# Side-chain changes in an antibody Fv against a Rad60/SUMO-like domain

Target sequence, from a Rad60/SUMO-like domain-containing protein of Pentapetalae: MVRAVEESVRKDLDAALQSSPKSVAKEPVEPPPSDREKLVISIQDKDGLKQFRVYMDDKFERLFKMYADRIKVDTKNLVFCFDGDKINPAATPNSLEMEENDIIEVHVKST

Starting Fv, comprising heavy (HC) and light (LC) variable domains: VH: QVQLKQSDAELVKPGASVKISCKASGYTFTKFRIHWVKQKPEQGLDWIGYIRIDNGRTKYNEKFKDKVTLTADKSSSTASMHLNSLTSEDSAVYFCKRNEFDEIYWGQGTTLTVSS VL: DILMTQSHKFMSTSVGDRVSITCKASQDISDFLAWYQQKPGRSPKVLIYSATSRHTGVPDRFTGSGSGTDFTLTISNVQSEDLTDYFCQQSFELPWTFGVGTKLELK

Backbone model:
């Protein structure tokens, strides 16, 4: 009984916030904080730019593997750089403070 | 011919502020971030922080965040490090540094001496 | 912070010898390691990047090896101009950290 009343009150509060007639289209309605933000970044190699949509909190190791698989090269033979600095695969777009359309440069290691 | 030319040596009093500059040439200044490094004899090197030239964003080593402010001027291709509230512990050689994959460029260093 | 340890502050050698300078990281840094040479009063000069890749123009007698936590700079056929300071730097995570250096001296 008490749980149903508390849940009902919470739903009414959420509905009130949702139904506010403020010009919220210009101001974002605060959604649940569970949405993961994505970013479009480019990987540039000698053949051009390749774009990827990635989560801001995903480690680069996933992106680098996807890229390496796409061009059929072992990631061990590649070096990825952002603003000239080699990227740690355990880093994330968040930790590097990347912005939309930032470019990662990829290079082949000398042997 | 990438070059990072730093400002001349400074002799300053405790409590003062100083600006150390790093003028870049031979490349597109906005394409690469500038790092700063402190070197004291026998204590080695400390990474101070960087500035992204394209957007002005900075990242600081926690031990320097209250001491240092990094800026850049795109029109003169110059990155600058501002040090405040100087003490004798700030006496060191300071380097600016820029990486590009397999190329690593250092400025010539700027000696700061803080003395009464 | 990742601690970079060079166990020997000084090493003695002779011209023509082979010497190895070591650097140990306090955690796995993969191949995110560079070796620098620094002469007195000058800025550092990169010798090796990515643990094993020789920078352009660096003589073949300089070789980098290792991965993870244990790294070695080997100088074969030591020349008189090689008798100076060497230090490592990790670039795996911020803050970037440096070994305190090893000074190579004439025996």
């Amino acid at each position: 009984m008490v749980r149903a009343v508390e849940e009902s009150v919470r739903k009414d509060l959420d509905a009130a916030l949702q139904s506010s007639p403020k010009s919220v289209a210009k101001e974002p309605v605060e959604p649940p904080p569970s949405d993961r933000e994505k970013l479009v970044i480019s990987i540039q190699d000698k053949d051009g730019l390749k774009q990827f949509r990635v989560y801001m909190d995903d480690k680069f190791e996933r992106l680098f593997k996807m890229y390496a698989d796409r061009i059929k090269v072992d990631t061990k033979n590649l070096v990825f750089c952002f603003d000239g600095d080699k990227i740690n695969p355990a880093a994330t777009p968040n930790s590097l403070e990347m912005e939309e359309n930032d470019i990662i440069e990829v290079h082949v290691k000398s042997t | 011919q990438v070059q990072l030319k730093q400002s001349d040596a400074e002799l300053v009093k405790p409590g003062a502020s100083v600006k150390i500059s790093c003028k870049a040439s031979g490349y597109t200044f906005t394409k690469f971030r500038i790092h700063w490094v402190k070197q004291k004899p026998e204590q080695g090197l400390d990474w101070i922080g960087y500035i992204r030239i394209d957007n002005g964003r900075t990242k600081y080593n926690e031990k320097f965040k209250d001491k240092v402010t990094l800026t850049a001027d795109k029109s003169s291709s110059t990155a600058s490090m501002h040090l405040n509230s100087l003490t004798s512990e700030d006496s060191a050689v300071y380097f600016c540094k820029r990486n590009e994959f397999d190329e690593i460029y250092w400025g010539q260093g700027t000696t700061l001496t803080v003395s009464s | 912070d990742i601690l970079m340890t060079q166990s020997h502050k000084f090493m003695s050698t002779s011209v023509g010898d082979r010497v190895s300078i070591t650097c140990k990281a306090s955690q796995d840094i993969s191949d995110f390691l560079a070796w620098y040479q620094q002469k007195p009063g000058r800025s550092p000069k990169v010798l090796i990047y990515s643990a094993t890749s020789r920078h352009t123009g660096v003589p073949d007698r300089f070789t980098g090896s290792g991965s993870g936590t244990d790294f070695t700079l080997t100088i074969s056929n030591v020349q008189s101009e090689d008798l100076t300071d060497y230090f490592c730097q990790q670039s795996f995570e911020l803050p970037w950290t440096f070994g305190v250096g090893t000074k190579l001296e004439l025996k």

The site centred on the target's Phe82–Pro89 loop. Its Asp83 and Asp85, together with Glu97, Glu99 and Asp102, presented an acidic surface to the HC. Target strand residues Val79, Cys81 and His107 met CDR-H3, while Lys86, Asn88 and Lys109 faced the LC.

All structures and effects described here were computed, and none was measured. Residues are numbered sequentially along each chain, without an antibody numbering scheme. Each mutant was compared with the parent sequence, meaning the best design at that point.

## The acidic surface and neighbouring strands

HC R57V raised predicted affinity. In CDR-H2, Arg57 had formed a salt bridge with target Glu99, whereas valine rested against target Glu97. HC Tyr50 gained a hydrogen bond and HC Lys59 a salt bridge to Glu97, HC Asn55 packed against Glu99, and HC Asp54 no longer sat near the like charge of target Asp83. These adjustments probably outweighed the lost ion pair, and the change was carried forward.

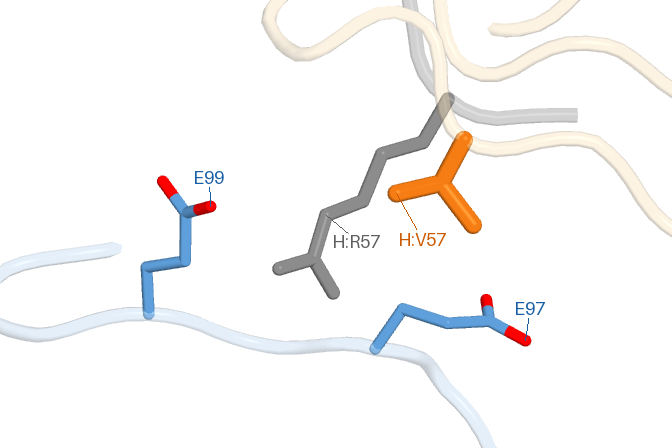
HC R57V, with the old side chain in gray, the new one in orange, and target Glu97 and Glu99 in blue. Dashes in these pictures mark polar contacts in a single prediction; the text counts only contacts that most of the models share.

With HC N99D, predicted affinity fell sharply. Asn99 of CDR-H3 had hydrogen-bonded to target Asp85, and the mutant could not be placed reliably on the target. Replacing the amide with a carboxylate presumably removed a hydrogen-bond donor and set like charges together.

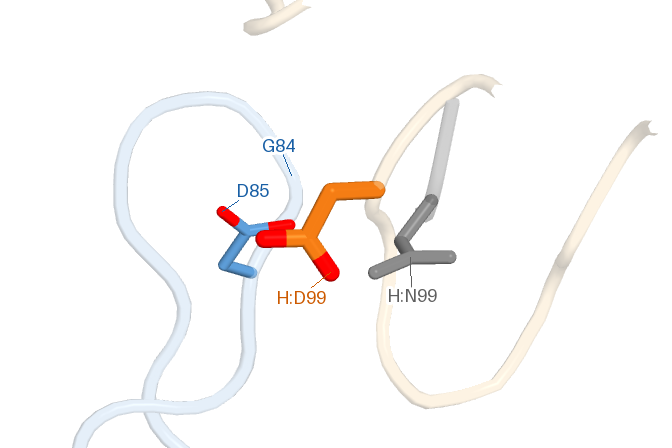
HC N99D laid onto the parent pose, beside target Gly84 and Asp85.

Combining HC F32Y, Y50Q and F101Y produced a large rise in predicted affinity. HC Tyr32 kept the phenylalanine's packing against target Asp83 and Gly84, while HC Gln50 gave up the hydrogen bond and packing with Glu97, against which HC Lys59 now packed. HC Tyr101 retained target Val79 and His107, lost Cys81 and added a hydrogen bond to the Val108 backbone. That bond may have helped, but no change was tested alone. All three entered the parent sequence.

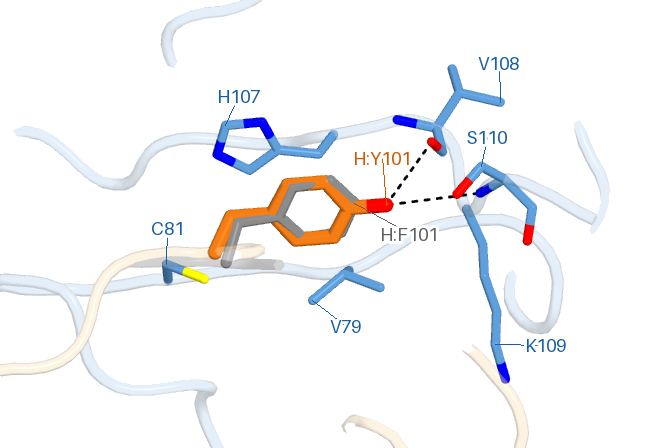
HC F101Y among target Val79, Cys81, His107 and Val108.

The mutant carrying HC H35S, HC R52K and LC S53G fell far below the parent sequence in predicted affinity, and its binding geometry was uncertain. HC His35 had packed against and hydrogen-bonded to target Asp85. HC Arg52 had formed salt bridges with target Asp83 and Asp102, lain against Phe82 and bonded to the Glu97 backbone. Since LC Ser53 had only grazed target Ser110, the HC changes were the likelier causes.

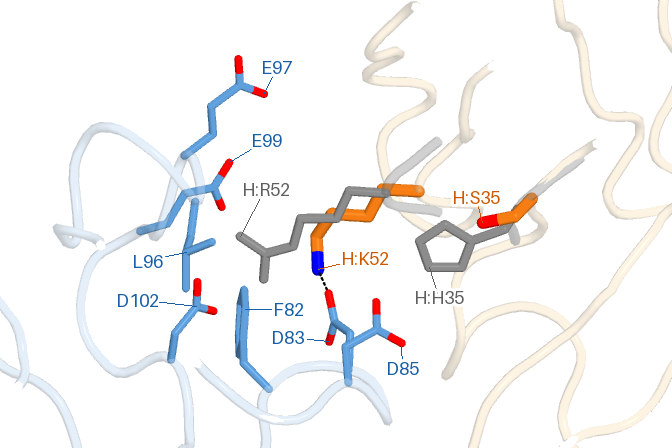
HC R52K and H35S with target Phe82, Asp83, Asp85, Glu97 and Asp102.

## The central loop and the LC edge

HC E100T with LC F92Y left predicted affinity about level. HC position 100 stayed in marginal contact with target Gly84. LC Tyr92 preserved the packing against target Asn88 and the hydrogen bond to it, which came from the binder's backbone. HC Tyr101 lost its contacts with target Val79 and Val108 at no evident net cost. The parent sequence was retained.

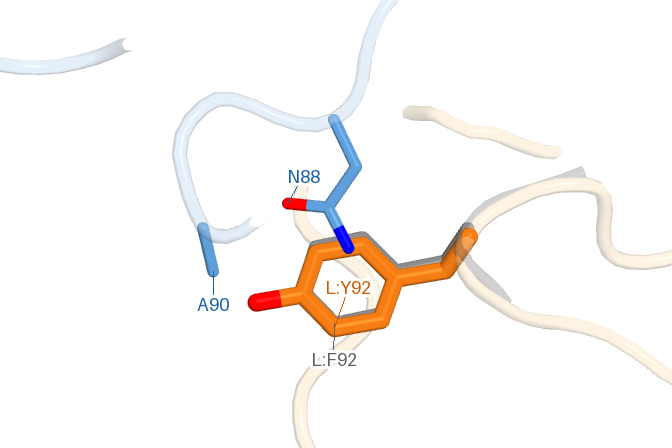
LC F92Y next to target Asn88 and Ala90.

After HC R33Y, predicted affinity dropped steeply. Arg33 in CDR-H1 had formed salt bridges with target Asp83 and Glu97 and hydrogen bonds to the backbones of Asp83 and Leu96. Tyrosine offered only packing against Phe82 and Asp83, and HC Tyr32, His35 and Arg52 each lost some packing on the loop. A neutral ring was apparently a poor substitute for a positive charge among these carboxylates.

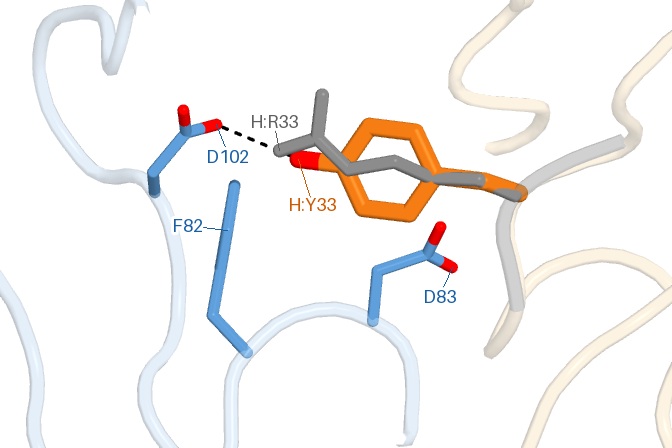
HC R33Y near target Phe82, Asp83 and Asp102, with the parent laid onto the mutant's pose.

Together, HC N55Y, LC F32W and LC S50E made little difference to predicted affinity. HC Tyr55 still lay against target Glu99 but lacked the asparagine's hydrogen bonds to that residue and the Glu97 backbone. LC Trp32 covered target Lys86 through Asn88 but lost Pro89, and LC Glu50 replaced a hydrogen bond to Lys86 with a salt bridge. Gains and losses may have cancelled, and the changes were not kept.

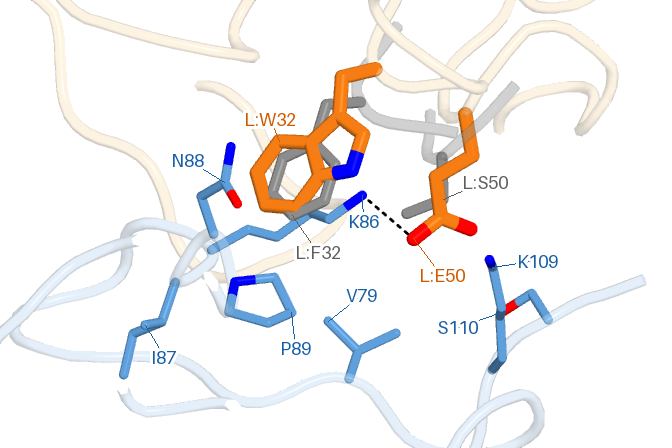
LC F32W and S50E with target Lys86, Ile87, Asn88 and Pro89.

LC S53T left predicted affinity essentially unchanged and was not adopted. Like serine, threonine at this CDR-L2 position merely brushed target Ser110, so its extra methyl group probably had little to engage.

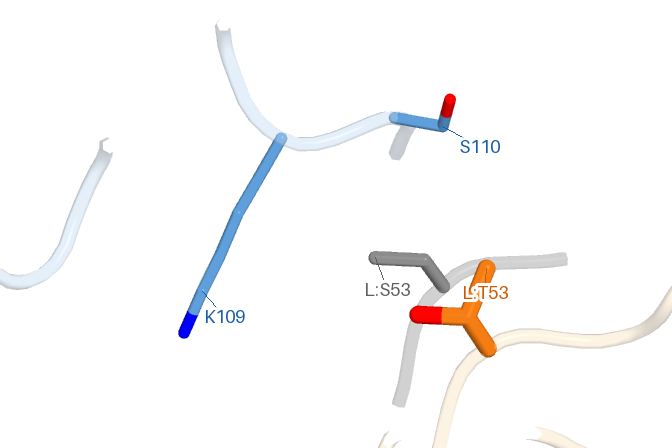
LC S53T beside target Lys109 and Ser110.

## The CDR-H2 and CDR-H3 contacts

Pairing HC R52Y with D54I caused a large fall in predicted affinity, and no dependable model of the complex emerged. Isoleucine removed a negative charge that had lain near target Glu99 and Asp102, which in principle should ease repulsion. Tyrosine, however, could not reproduce the salt bridges from HC Arg52 to target Asp83 and Asp102, a plausible source of the loss.

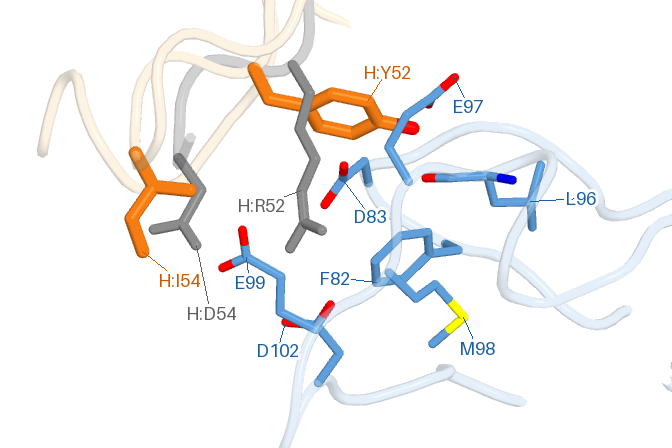
HC R52Y and D54I laid onto the parent pose, near target Asp83, Glu99 and Asp102.

On its own, HC R52A lowered predicted affinity. Alanine scarcely reached target Asp83, forfeiting the arginine's salt bridges, packing and hydrogen bond. HC Arg33 acquired a salt bridge to target Asp85 and a bond to the Phe82 backbone, which may have cushioned the loss. This mutant isolated the value of Arg52, and suggested that the steeper falls in combinations involved more than its absence.

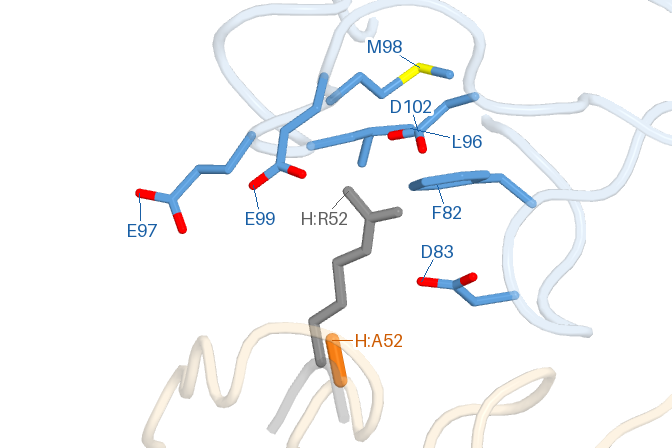
HC R52A facing target Phe82, Asp83, Glu97 and Asp102.

When HC R52V, HC Y101L and LC D31E were combined, predicted affinity fell sharply. In the parent sequence, these positions had engaged target Asp83 and Asp102, Val79 and His107, and Lys86 and Lys109, respectively. Valine removed a charge and leucine an aromatic ring, while glutamate lengthened an acidic side chain. The modelled complex was too uncertain to show which contacts survived.

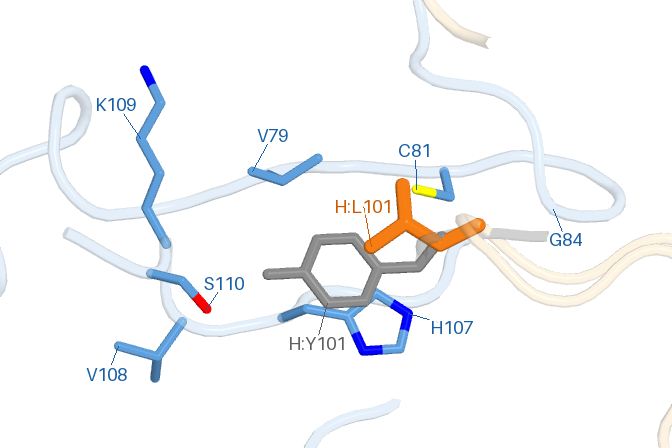
HC Y101L with target Val79, Cys81, His107 and Val108.

HC H35M, R52T and N55K together brought a steep fall in predicted affinity and gave no trustworthy pose. The original side chains had supplied a hydrogen bond to target Asp85, salt bridges to Asp83 and Asp102, and hydrogen bonds to Glu97 and Glu99. A new positive charge at HC position 55 was evidently not enough to offset disturbing this network.

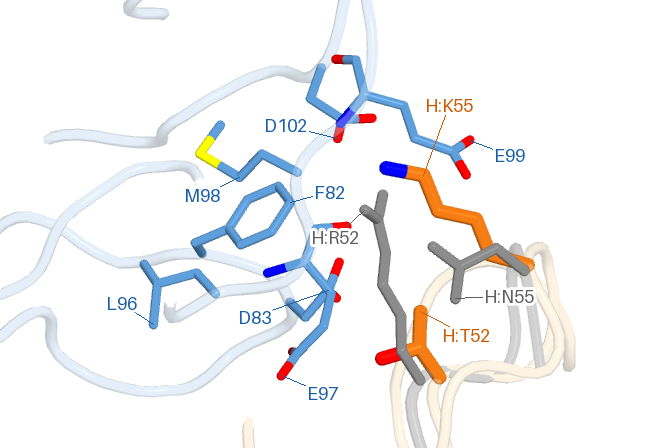
HC R52T and N55K laid onto the parent pose, near target Asp83, Glu97, Glu99 and Asp102.

For HC E100S with Y101Q, predicted affinity fell. HC Ser100 gained a main-chain hydrogen bond with target Gly84, and HC Gln101 both packed against and hydrogen-bonded to His107. The tyrosine's contacts with target Val79 and Val108 were gone. Those had also vanished without penalty in the HC E100T, LC F92Y mutant, so they did not fully explain the result; the aromatic surface itself may have mattered.

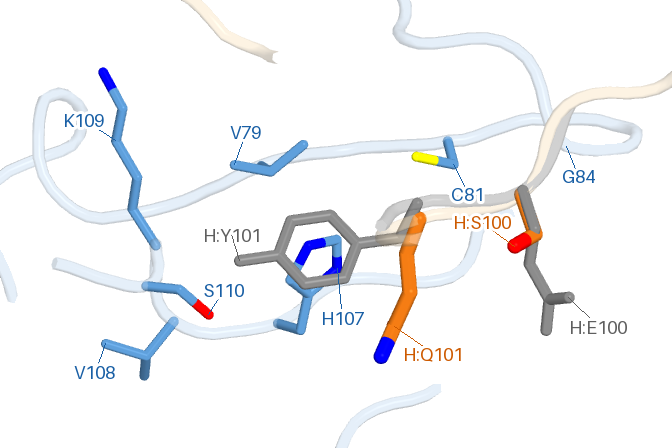
HC Y101Q and E100S among target Val79, Gly84, His107 and Val108.

The combination of HC R52L, HC N99D and LC S53R greatly lowered predicted affinity, leaving the binding mode unresolved. It removed the arginine that paired with target Asp83 and Asp102 and repeated N99D opposite Asp85, which alone had caused a large fall. Any effect of LC Arg53 near target Ser110 could not be separated.

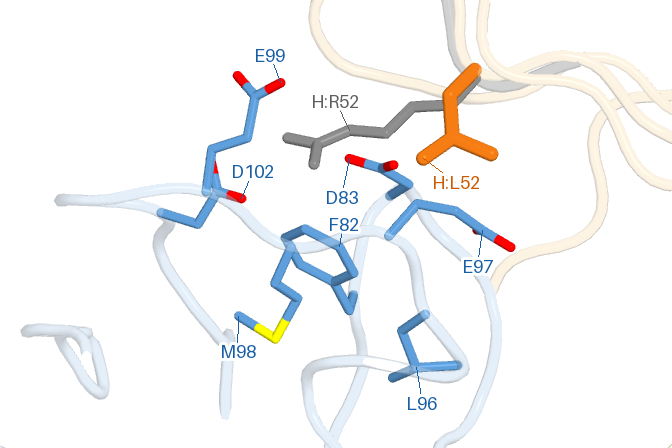
HC R52L laid onto the parent pose, beside target Phe82, Asp83 and Asp102.

## The surroundings of target Asp85

With HC R33K and D54W, predicted affinity rose. HC Lys33 exchanged the arginine's salt bridges to target Asp83 and Glu97 for one to Asp85. It kept the packing and main-chain bond with Asp83, and both packed against Phe82 and bonded to its backbone. HC Trp54 only skimmed target Glu99, but removed a negative charge near Glu99 and Asp102. HC Arg52 and Val57 lost contacts with target Glu97. Either the redirected positive charge or reduced repulsion could have produced the gain, and both changes were carried forward.

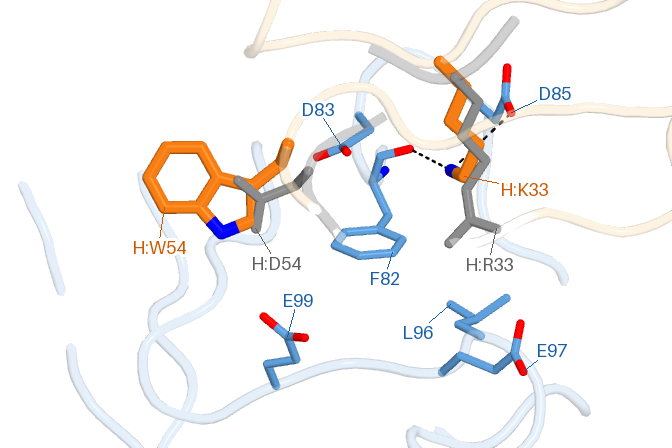
HC R33K and D54W with target Phe82, Asp83, Asp85, Glu97 and Glu99.

HC N99K with Y101S sent predicted affinity far below that of the new parent sequence. Despite its complementary charge, HC Lys99 made only glancing contact with target Asp85 and lost the asparagine's hydrogen bond. HC Ser101 hardly reached target Val79 and His107, and lacked the tyrosine's hydrogen bond, which in this parent went to the Ser110 backbone. A new bond from LC Tyr49 to target Ser110 apparently could not compensate.

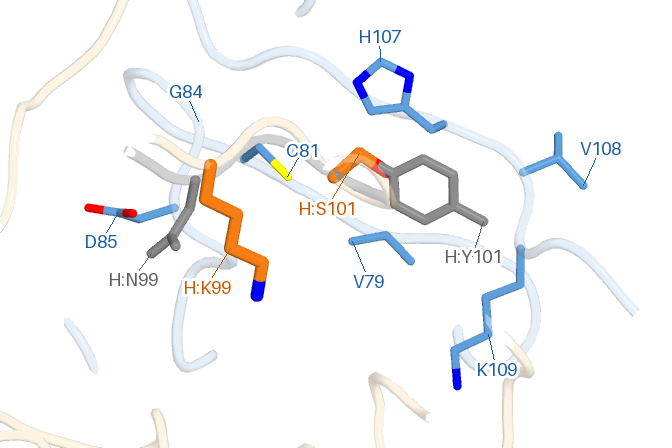
HC Y101S and N99K near target Val79, Gly84, Asp85 and His107.

## The interface as a whole

The best design carried HC F32Y, R33K, Y50Q, D54W, R57V and F101Y with an unchanged LC. Its predicted affinity was far above that of the starting Fv, and its interface was modelled with confidence.

Final sequence: VH: QVQLKQSDAELVKPGASVKISCKASGYTFTKYKIHWVKQKPEQGLDWIGQIRIWNGVTKYNEKFKDKVTLTADKSSSTASMHLNSLTSEDSAVYFCKRNEYDEIYWGQGTTLTVSS VL: DILMTQSHKFMSTSVGDRVSITCKASQDISDFLAWYQQKPGRSPKVLIYSATSRHTGVPDRFTGSGSGTDFTLTISNVQSEDLTDYFCQQSFELPWTFGVGTKLELK

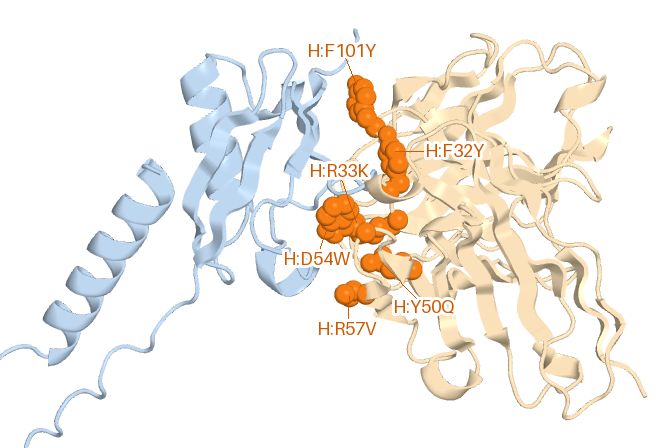
The whole final complex, with the target in pale blue, the binder in pale orange and side chains that differ from the start as orange spheres.

The predictions favored positive side chains facing the target's acidic loops: arginine at HC 52 for Asp83 and Asp102, and lysine or arginine at HC 33. Target Asp85 was also served by the hydrogen-bonding groups of HC His35 and Asn99, although His35 was never changed alone. Aromatic rings suited HC 101, where tyrosine lay against target Val79 and His107, and HC 32, over Asp83 and Gly84. Charge matching was not sufficient everywhere, since valine outperformed arginine at HC 57.

Around this core, the best design kept HC Lys31 paired with target Glu105, LC Asp31 paired with Lys86 and Lys109, and aromatic residues at LC 32, 92 and 96 along the central loop. Conservative changes at LC 32, 53 and 92 appeared to be tolerated. The predictions argued most directly against an acid at HC 99, a neutral ring at HC 33 and removal of HC Arg52. Less directly, they disfavored smaller, non-aromatic side chains at HC 101 and a negative charge at HC 54.